# Fitting a helical minibinder to a greasy patch on GrpE

A patch of exposed hydrocarbon edged with charges poses two chemical problems. A binder has to cover the greasy side chains closely enough to exclude water, and it has to accommodate the polar groups around them. This site on GrpE from Propionibacteriales was such a patch, made mostly of helices, with glutamates and lysines bordering leucines, isoleucines, valines and a phenylalanine.

Target sequence: MSENQPQEPLDPQGEELSEQTRQEIDEALAGAEAPVEGSVEEPADRVAELESLVAERTLDLQRLQAEYVNYKRRVDRDRQMAKQQGAEGIVRELMPVMDSIHMARQHDELTGVFKMVADELGKLAEKHGLVAFGEVGDEFDPNLHEALMQVPLPGATTTCVSQVMQRGYQMNERVLRPARVAVSDPDPDAAADPAKTEY

Starting binder sequence: HNSDILREILDRVGEIILRHEPSPAIARLARRVFSMLYGAARRVARRVGGEEGEELLAFLRSERVRRVFEKLDRAIAAGQ

In silico complex, binder last:
Amino acid sequence: MSENQPQEPLDPQGEELSEQTRQEIDEALAGAEAPVEGSVEEPADRVAELESLVAERTLDLQRLQAEYVNYKRRVDRDRQMAKQQGAEGIVRELMPVMDSIHMARQHDELTGVFKMVADELGKLAEKHGLVAFGEVGDEFDPNLHEALMQVPLPGATTTCVSQVMQRGYQMNERVLRPARVAVSDPDPDAAADPAKTEY
Amino acid sequence: HNSDILREILDRVGEIILRHEPSPAIARLARRVFSMLYGAARRVARRVGGEEGEELLAFLRSERVRRVFEKLDRAIAAGQ
């Protein structure tokens, strides 16, 4: 491949290399092209000079390699982030569909061909790391749940989910939508005297 | 591409519908779900734009997608 028509910096998909890095590459190439004839006096002195030059150019190449690795890592990270954000946006568009299927399941309407459709959607969601959460009895976690109201749950010893108005969704350990729930605070009578909660 | 997720879903769901004979009640539920998936895909196609968006829009206008809606509408009408 000829150097007389270099592309833009080494990674056309990401940020351009720094001007310093481009200048360092140009300097390294110029250094490699400048073999010096030996001194008129001693061949051993010329060999020592060339070995020193080779060592210097090797250090320059190692420095450039380190710069390229850092640049490439930054570009790869930005691409991964953009890909994940795009997938999350698509999954958010699917949440109303998943809510409709869940509602149909709760009303025993998930049968026949519709059940086959719902099952296939569930498989595809699982394939992409989508997980539903928010169940009655779950310990309340403000990172997962949005409490809309209090509804007592008899015998509760911790703050827990007592009703689920809308399930939450998490994708690859990122919460895309919190579960919208009712919570129950601990029952003071249950905590103070367990024998009194016996019915 | 991320838009391929919605295309895969519509294609797989459409295949299930085309291969089976839903009752009118089931066809109404399936029609609602398929319509919601179609709408989601259309919104994503508009947001993404470019070649990716145009490919998704072309899929949404395909004969396969049209046949799914026609089959569901026919099944619903048969229960009238």

The 80-residue minibinder met the site with its first two helices and the loop between them. Each variant was made from the best design so far, called the parent, and compared with it. All structures here were modeled, so every effect on binding is a prediction rather than a measurement.

## Val13Leu

The Val13Leu variant was predicted to leave the binder less able to bind GrpE. In the parent, Val13 on the first helix rested against the target's Val117. Leucine is just as greasy but reaches farther, which may have crowded a close fit. The variant had no reliable bound model in which to check this.

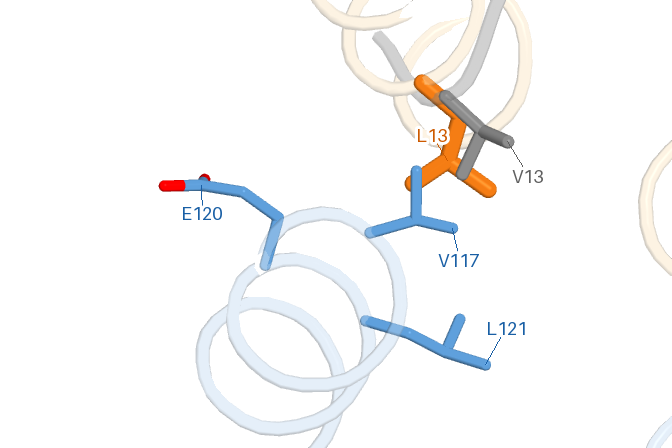
Val13Leu near the target's Val117, Glu120 and Leu121, with the old side chain in gray, the new one in orange and target residues in blue. Dashes in these pictures mark polar contacts in a single prediction; only those that persist from model to model count as bonds in the text.

## Ile5Val

For Ile5Val, predicted affinity was lower than the parent's. Ile5, early in the first helix, had touched the target's Ile90 and His128. Valine is one carbon shorter and perhaps could not span the two, although the variant's placement was too uncertain to tell.

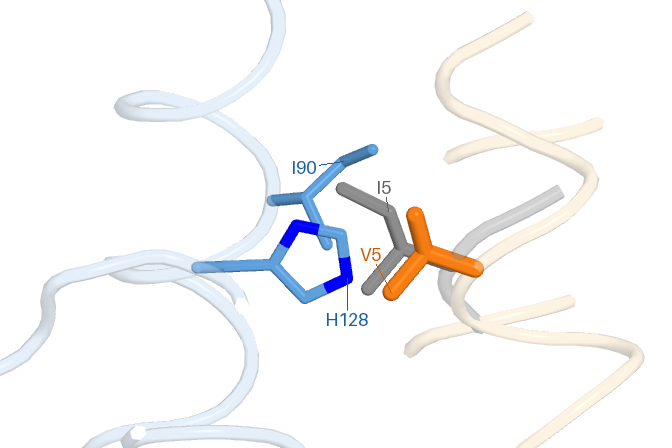
Ile5Val beside the target's Ile90 and His128.

## Met36Phe

Built from the same parent, Met36Phe was computed to be the weaker binder. Met36 on the second helix had lain across the target's Pro96 and Val97. Methionine can bend to follow a surface, whereas a rigid ring needs a space of the right shape. That was a plausible reason, but no dependable pose supported it.

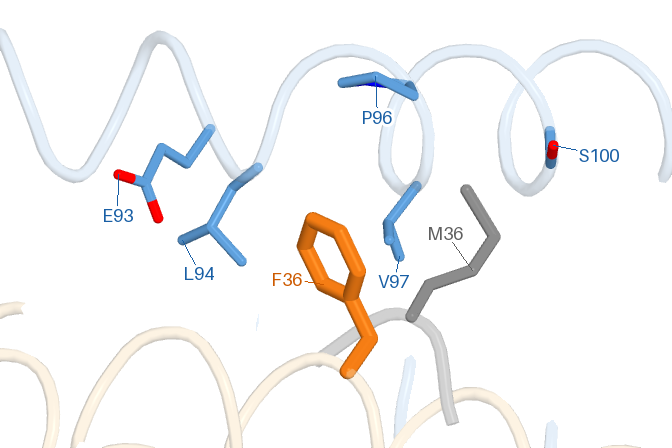
Met36Phe with the target's Glu93, Leu94, Pro96, Val97 and Ser100.

## Arg12Tyr and Val44Ile

One would expect the variant combining Arg12Tyr and Val44Ile to bind more weakly than the parent. Arg12 on the first helix had formed a salt bridge with the target's Glu120, and Val44 on the second had nestled against the target's Ile90 and Glu93. Tyrosine gave up the positive charge, while isoleucine added bulk. Either could have mattered, and the new contacts remained unresolved.

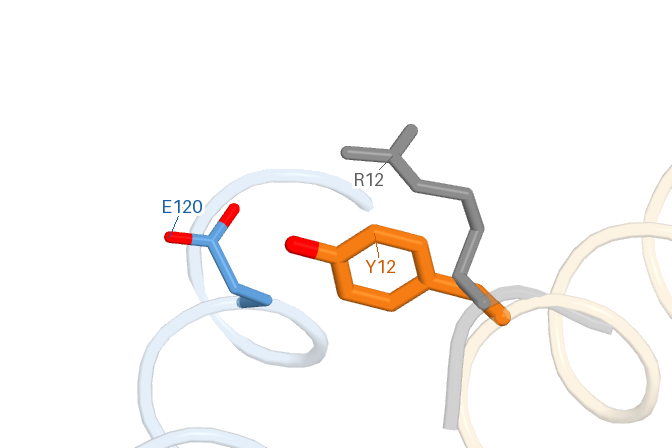
Arg12Tyr next to the target's Glu120.

## Pro22His

Pro22His was expected to weaken binding. Pro22 sat in the binder's connecting loop, against the target's Val113. Proline offers a small nonpolar surface and also restrains the backbone, so histidine may have cost both contact and loop shape. The modeling did not settle on a convincing complex.

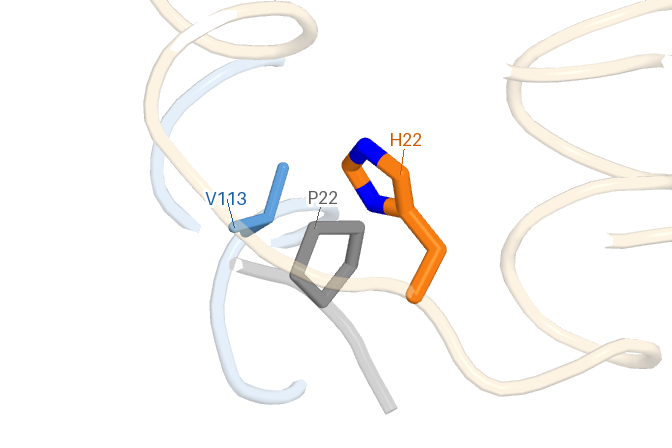
Pro22His next to the target's Val113.

## Ala40Pro

Of the parent and Ala40Pro, the parent was the better predicted binder. Ala40 had touched the target's Glu93 from within the second helix. Proline lacks the amide hydrogen that a helix needs for its backbone bonding, so it probably distorted this stretch, though there was no trustworthy pose to inspect.

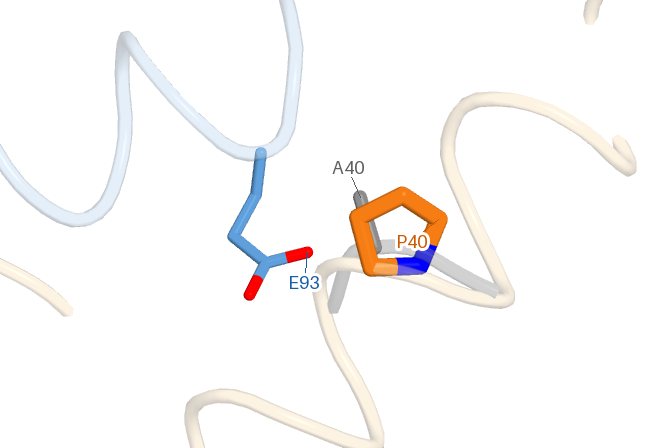
Ala40Pro beside the target's Glu93.

## Ala30Ser and Tyr38His

Together, Ala30Ser and Tyr38His were predicted to make the binder better able to bind GrpE. Both lay on the second helix. Position 30 only grazed the target's Phe114, as alanine or as serine, and position 38 made no consistent target contact in either form. The contacts did not explain the gain, and neither replacement could be credited alone. This variant became the parent.

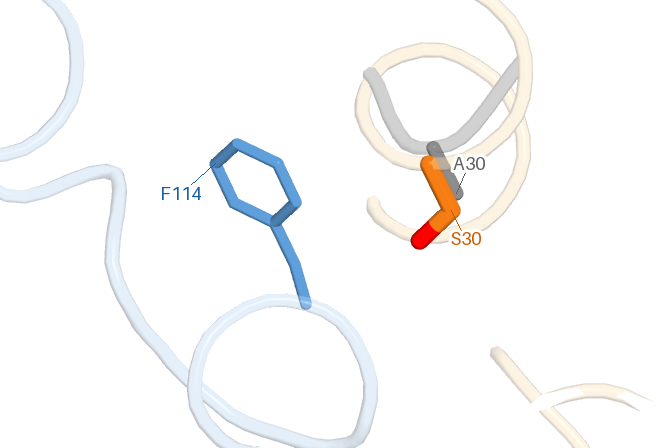
Ala30Ser near the target's Phe114.

## His20Asn

With His20Asn, predicted affinity was similar to that of the new parent. This loop position leaned on the target's Val113 and Met116 both before and after the replacement. A smaller polar side chain apparently served as well as the ring. With no clear gain, the parent kept His20.

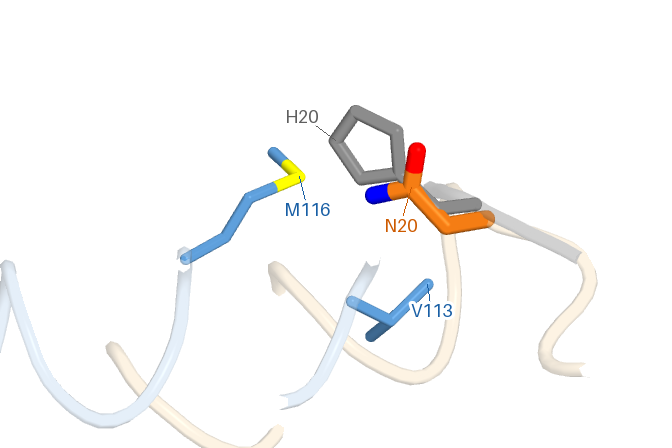
His20Asn with the target's Val113 and Met116.

## Asn2Pro and Val13Leu

The variant carrying Asn2Pro and Val13Leu was modeled as a weaker binder than its parent. At the start of the first helix, Asn2 had hydrogen-bonded to the backbone of the target's Lys83 and touched its Ala87 and Ile90. Proline lay against the target's Gly86 and Ile90 without that bond.

Leu13 kept the contact with the target's Val117 and also reached its Glu120, but the binder's Ile16 lost hold of Val117. This fitted the earlier suspicion that leucine crowded the site, although the pair could not show how much each replacement cost.

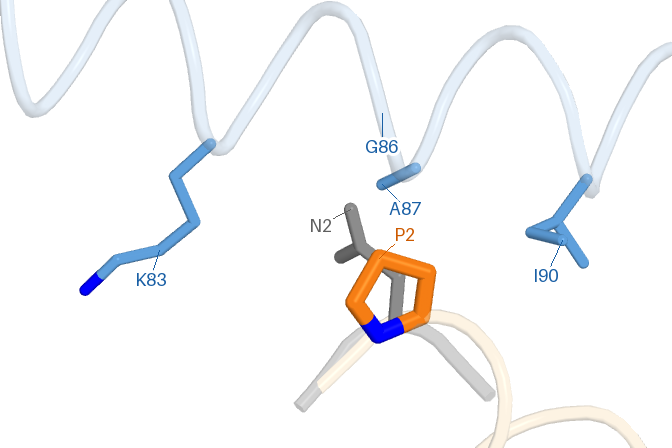
Asn2Pro with the target's Lys83, Gly86, Ala87 and Ile90.

## Ile17Glu

One would expect Ile17Glu to hold the target less tightly than the parent did. Ile17, late in the first helix, had packed against the target's Val117, whereas glutamate only brushed Val113 and Val117. The binder's Val13 gained a contact with the target's Leu121, but this apparently did not make up for putting a water-loving carboxylate beside two valines.

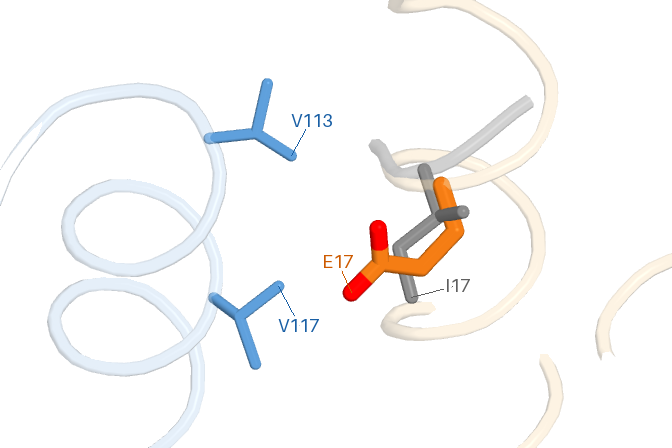
Ile17Glu near the target's Val113 and Val117.

## Leu29Gln

Leu29Gln was expected to improve binding greatly. In the parent, Leu29 on the second helix rested on the target's Phe114. Glutamine preserved that contact and added a hydrogen bond to Glu109, in a target loop. Nearby, the binder's Arg32 gained a hydrogen bond to the target's Ser100.

Glutamine seemed to suit this boundary between greasy and polar surface, since its methylene groups can lie against a ring while its amide donates a hydrogen bond to a carboxylate. The variant became the parent, carrying Ser30 and His38 with it.

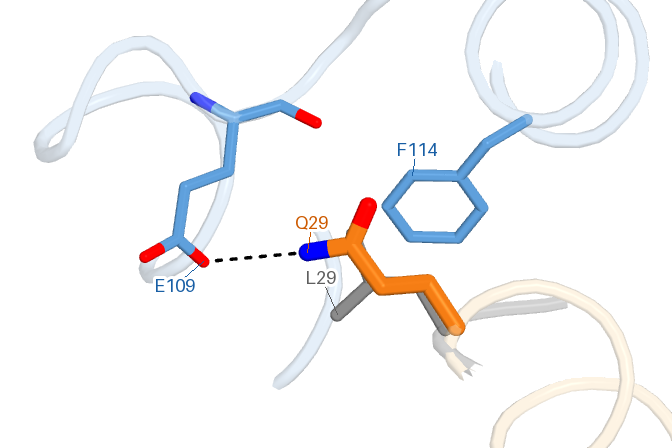
Leu29Gln with the target's Glu109 and Phe114.

## Asn2Pro

Between the new parent and Asn2Pro on its own, the parent was by far the better predicted binder. Proline still touched the target's Gly86 and Ile90, but lost the Ala87 contact and the hydrogen bond to the Lys83 backbone. Elsewhere, the binder's Ile5 and Leu37 picked up the target's Ile90 and Leu121, respectively, while its Ile9 lost the target's Leu94.

Proline's side chain cannot donate a hydrogen bond, and both variants containing Pro2 lacked this one. That suggested Asn2 helped pin down the end of the helix.

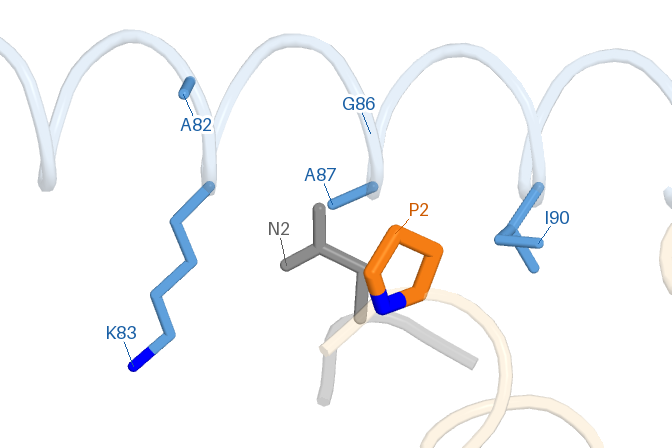
Asn2Pro with the target's Ala82, Lys83, Gly86, Ala87 and Ile90.

## Ile26Glu

Ile26Glu was predicted to leave the binder about as able to bind as before. Ile26, near the start of the second helix, had covered the target's Val113 and Phe114. Glutamate kept Phe114, reached Thr111 and Gly112, and hydrogen-bonded to the backbone of Val113. The binder's Glu8 also gained a hydrogen bond to the target's His128, while its Val44 slipped off the target's Glu93.

Unlike at position 17, glutamate found a polar partner here, which perhaps offset the lost greasy surface. The parent retained Ile26.

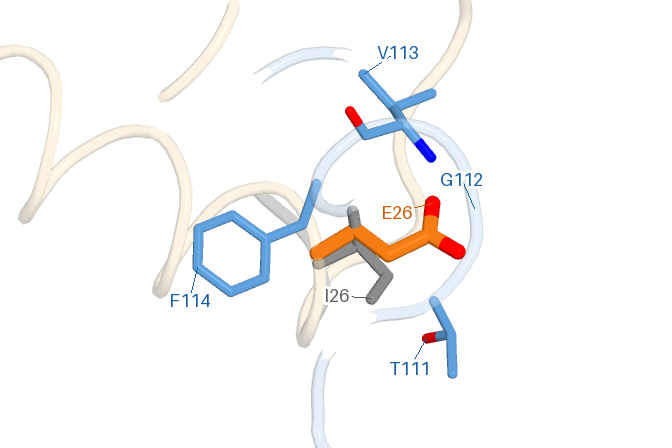
Ile26Glu with the target's Thr111, Gly112, Val113 and Phe114.

## Val33Ile and Leu37Ile

For Val33Ile combined with Leu37Ile, computed affinity was close to the parent's. Both positions faced the greasy patch from the second helix. Ile33 kept valine's contacts with the target's Ile101 and Phe114 and added Val97, while Ile37 kept leucine's contact with Val97 and added Leu94. Meanwhile, the binder's Ile9 lost the target's Leu94. The packing seemed to have been redistributed with little net benefit, and neither replacement was carried forward.

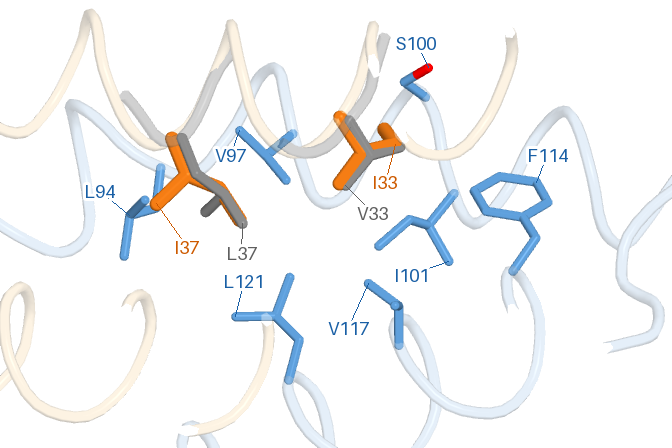
Val33Ile and Leu37Ile with the target's Leu94, Val97, Ser100, Ile101, Phe114, Val117 and Leu121.

## Glu8Trp and Gln29Asp

The variant made with Glu8Trp and Gln29Asp was predicted to be a much weaker binder than the parent. Glu8 on the first helix had touched the target's Leu124 and formed a salt bridge with its Lys127, which tryptophan could not do. Aspartate replaced the hydrogen-bond donor at position 29 with a negative charge that would likely repel the target's Glu109. No credible pose emerged, and the two effects could not be separated.

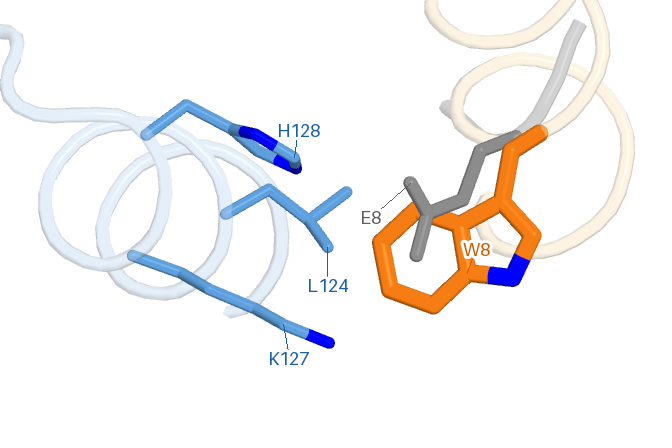
Glu8Trp near the target's Leu124, Lys127 and His128.

## Ile26Val and Val33Trp

One would expect Ile26Val together with Val33Trp to bind far more weakly than the parent. Both original side chains had touched the target's Phe114, with Ile26 also meeting Val113 and Val33 meeting Ile101. Valine shortened one support, and tryptophan greatly enlarged the other. Crowding at position 33 was a reasonable guess, but the bound arrangement was uncertain and neither replacement was tried alone.

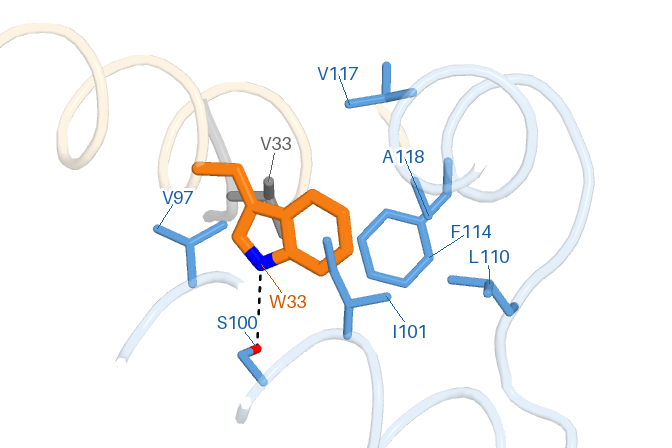
Val33Trp among the target's Val97, Ser100, Ile101, Leu110, Phe114, Val117 and Ala118.

## What the predictions favored at this site

The best design carried Leu29Gln, Ala30Ser and Tyr38His. It was predicted to bind far better than the starting design, and its interface was modeled with confidence.

Final binder sequence: HNSDILREILDRVGEIILRHEPSPAIARQSRRVFSMLHGAARRVARRVGGEEGEELLAFLRSERVRRVFEKLDRAIAAGQ

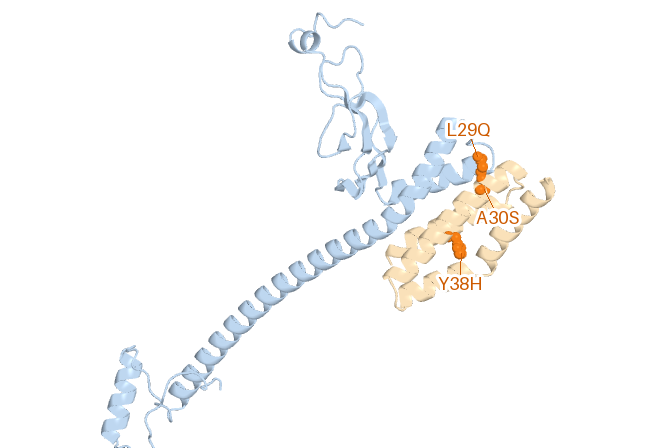
The final complex, with the target in pale blue, the binder in pale orange and the side chains that differ from the start as orange spheres.

The predictions favored nonpolar side chains of moderate size over the greasy center. The binder's Leu6 and Ile9 covered the target's Leu94, its Val13, Ile16 and Ile17 gathered around Val117, and its Val33, Met36 and Leu37 covered the target's Val97, Ile101 and Phe114 between them. Ile5 and Pro22 also appeared worth keeping.

Around the rim, the models favored polar groups with matching partners. The binder's Gln29 bonded to the target's Glu109 while still touching Phe114, and its Asn2 bonded to the backbone of the target's Lys83. Salt bridges joined the binder's Glu8 to the target's Lys127, Arg12 to Glu120, and both Arg43 and Arg47 to Glu93, though none was tested in isolation. Binder positions 20 and 26 tolerated asparagine and glutamate, respectively.

The predictions argued against proline at binder positions 2 and 40, a negative charge at 17, and bulkier or stiffer side chains at 13 and 36. Tryptophan at 33 and aspartate at 29 were suspect too, but only on evidence from paired replacements. Overall, the models favored a closely fitted greasy center bordered by well-placed hydrogen bonds and complementary charges.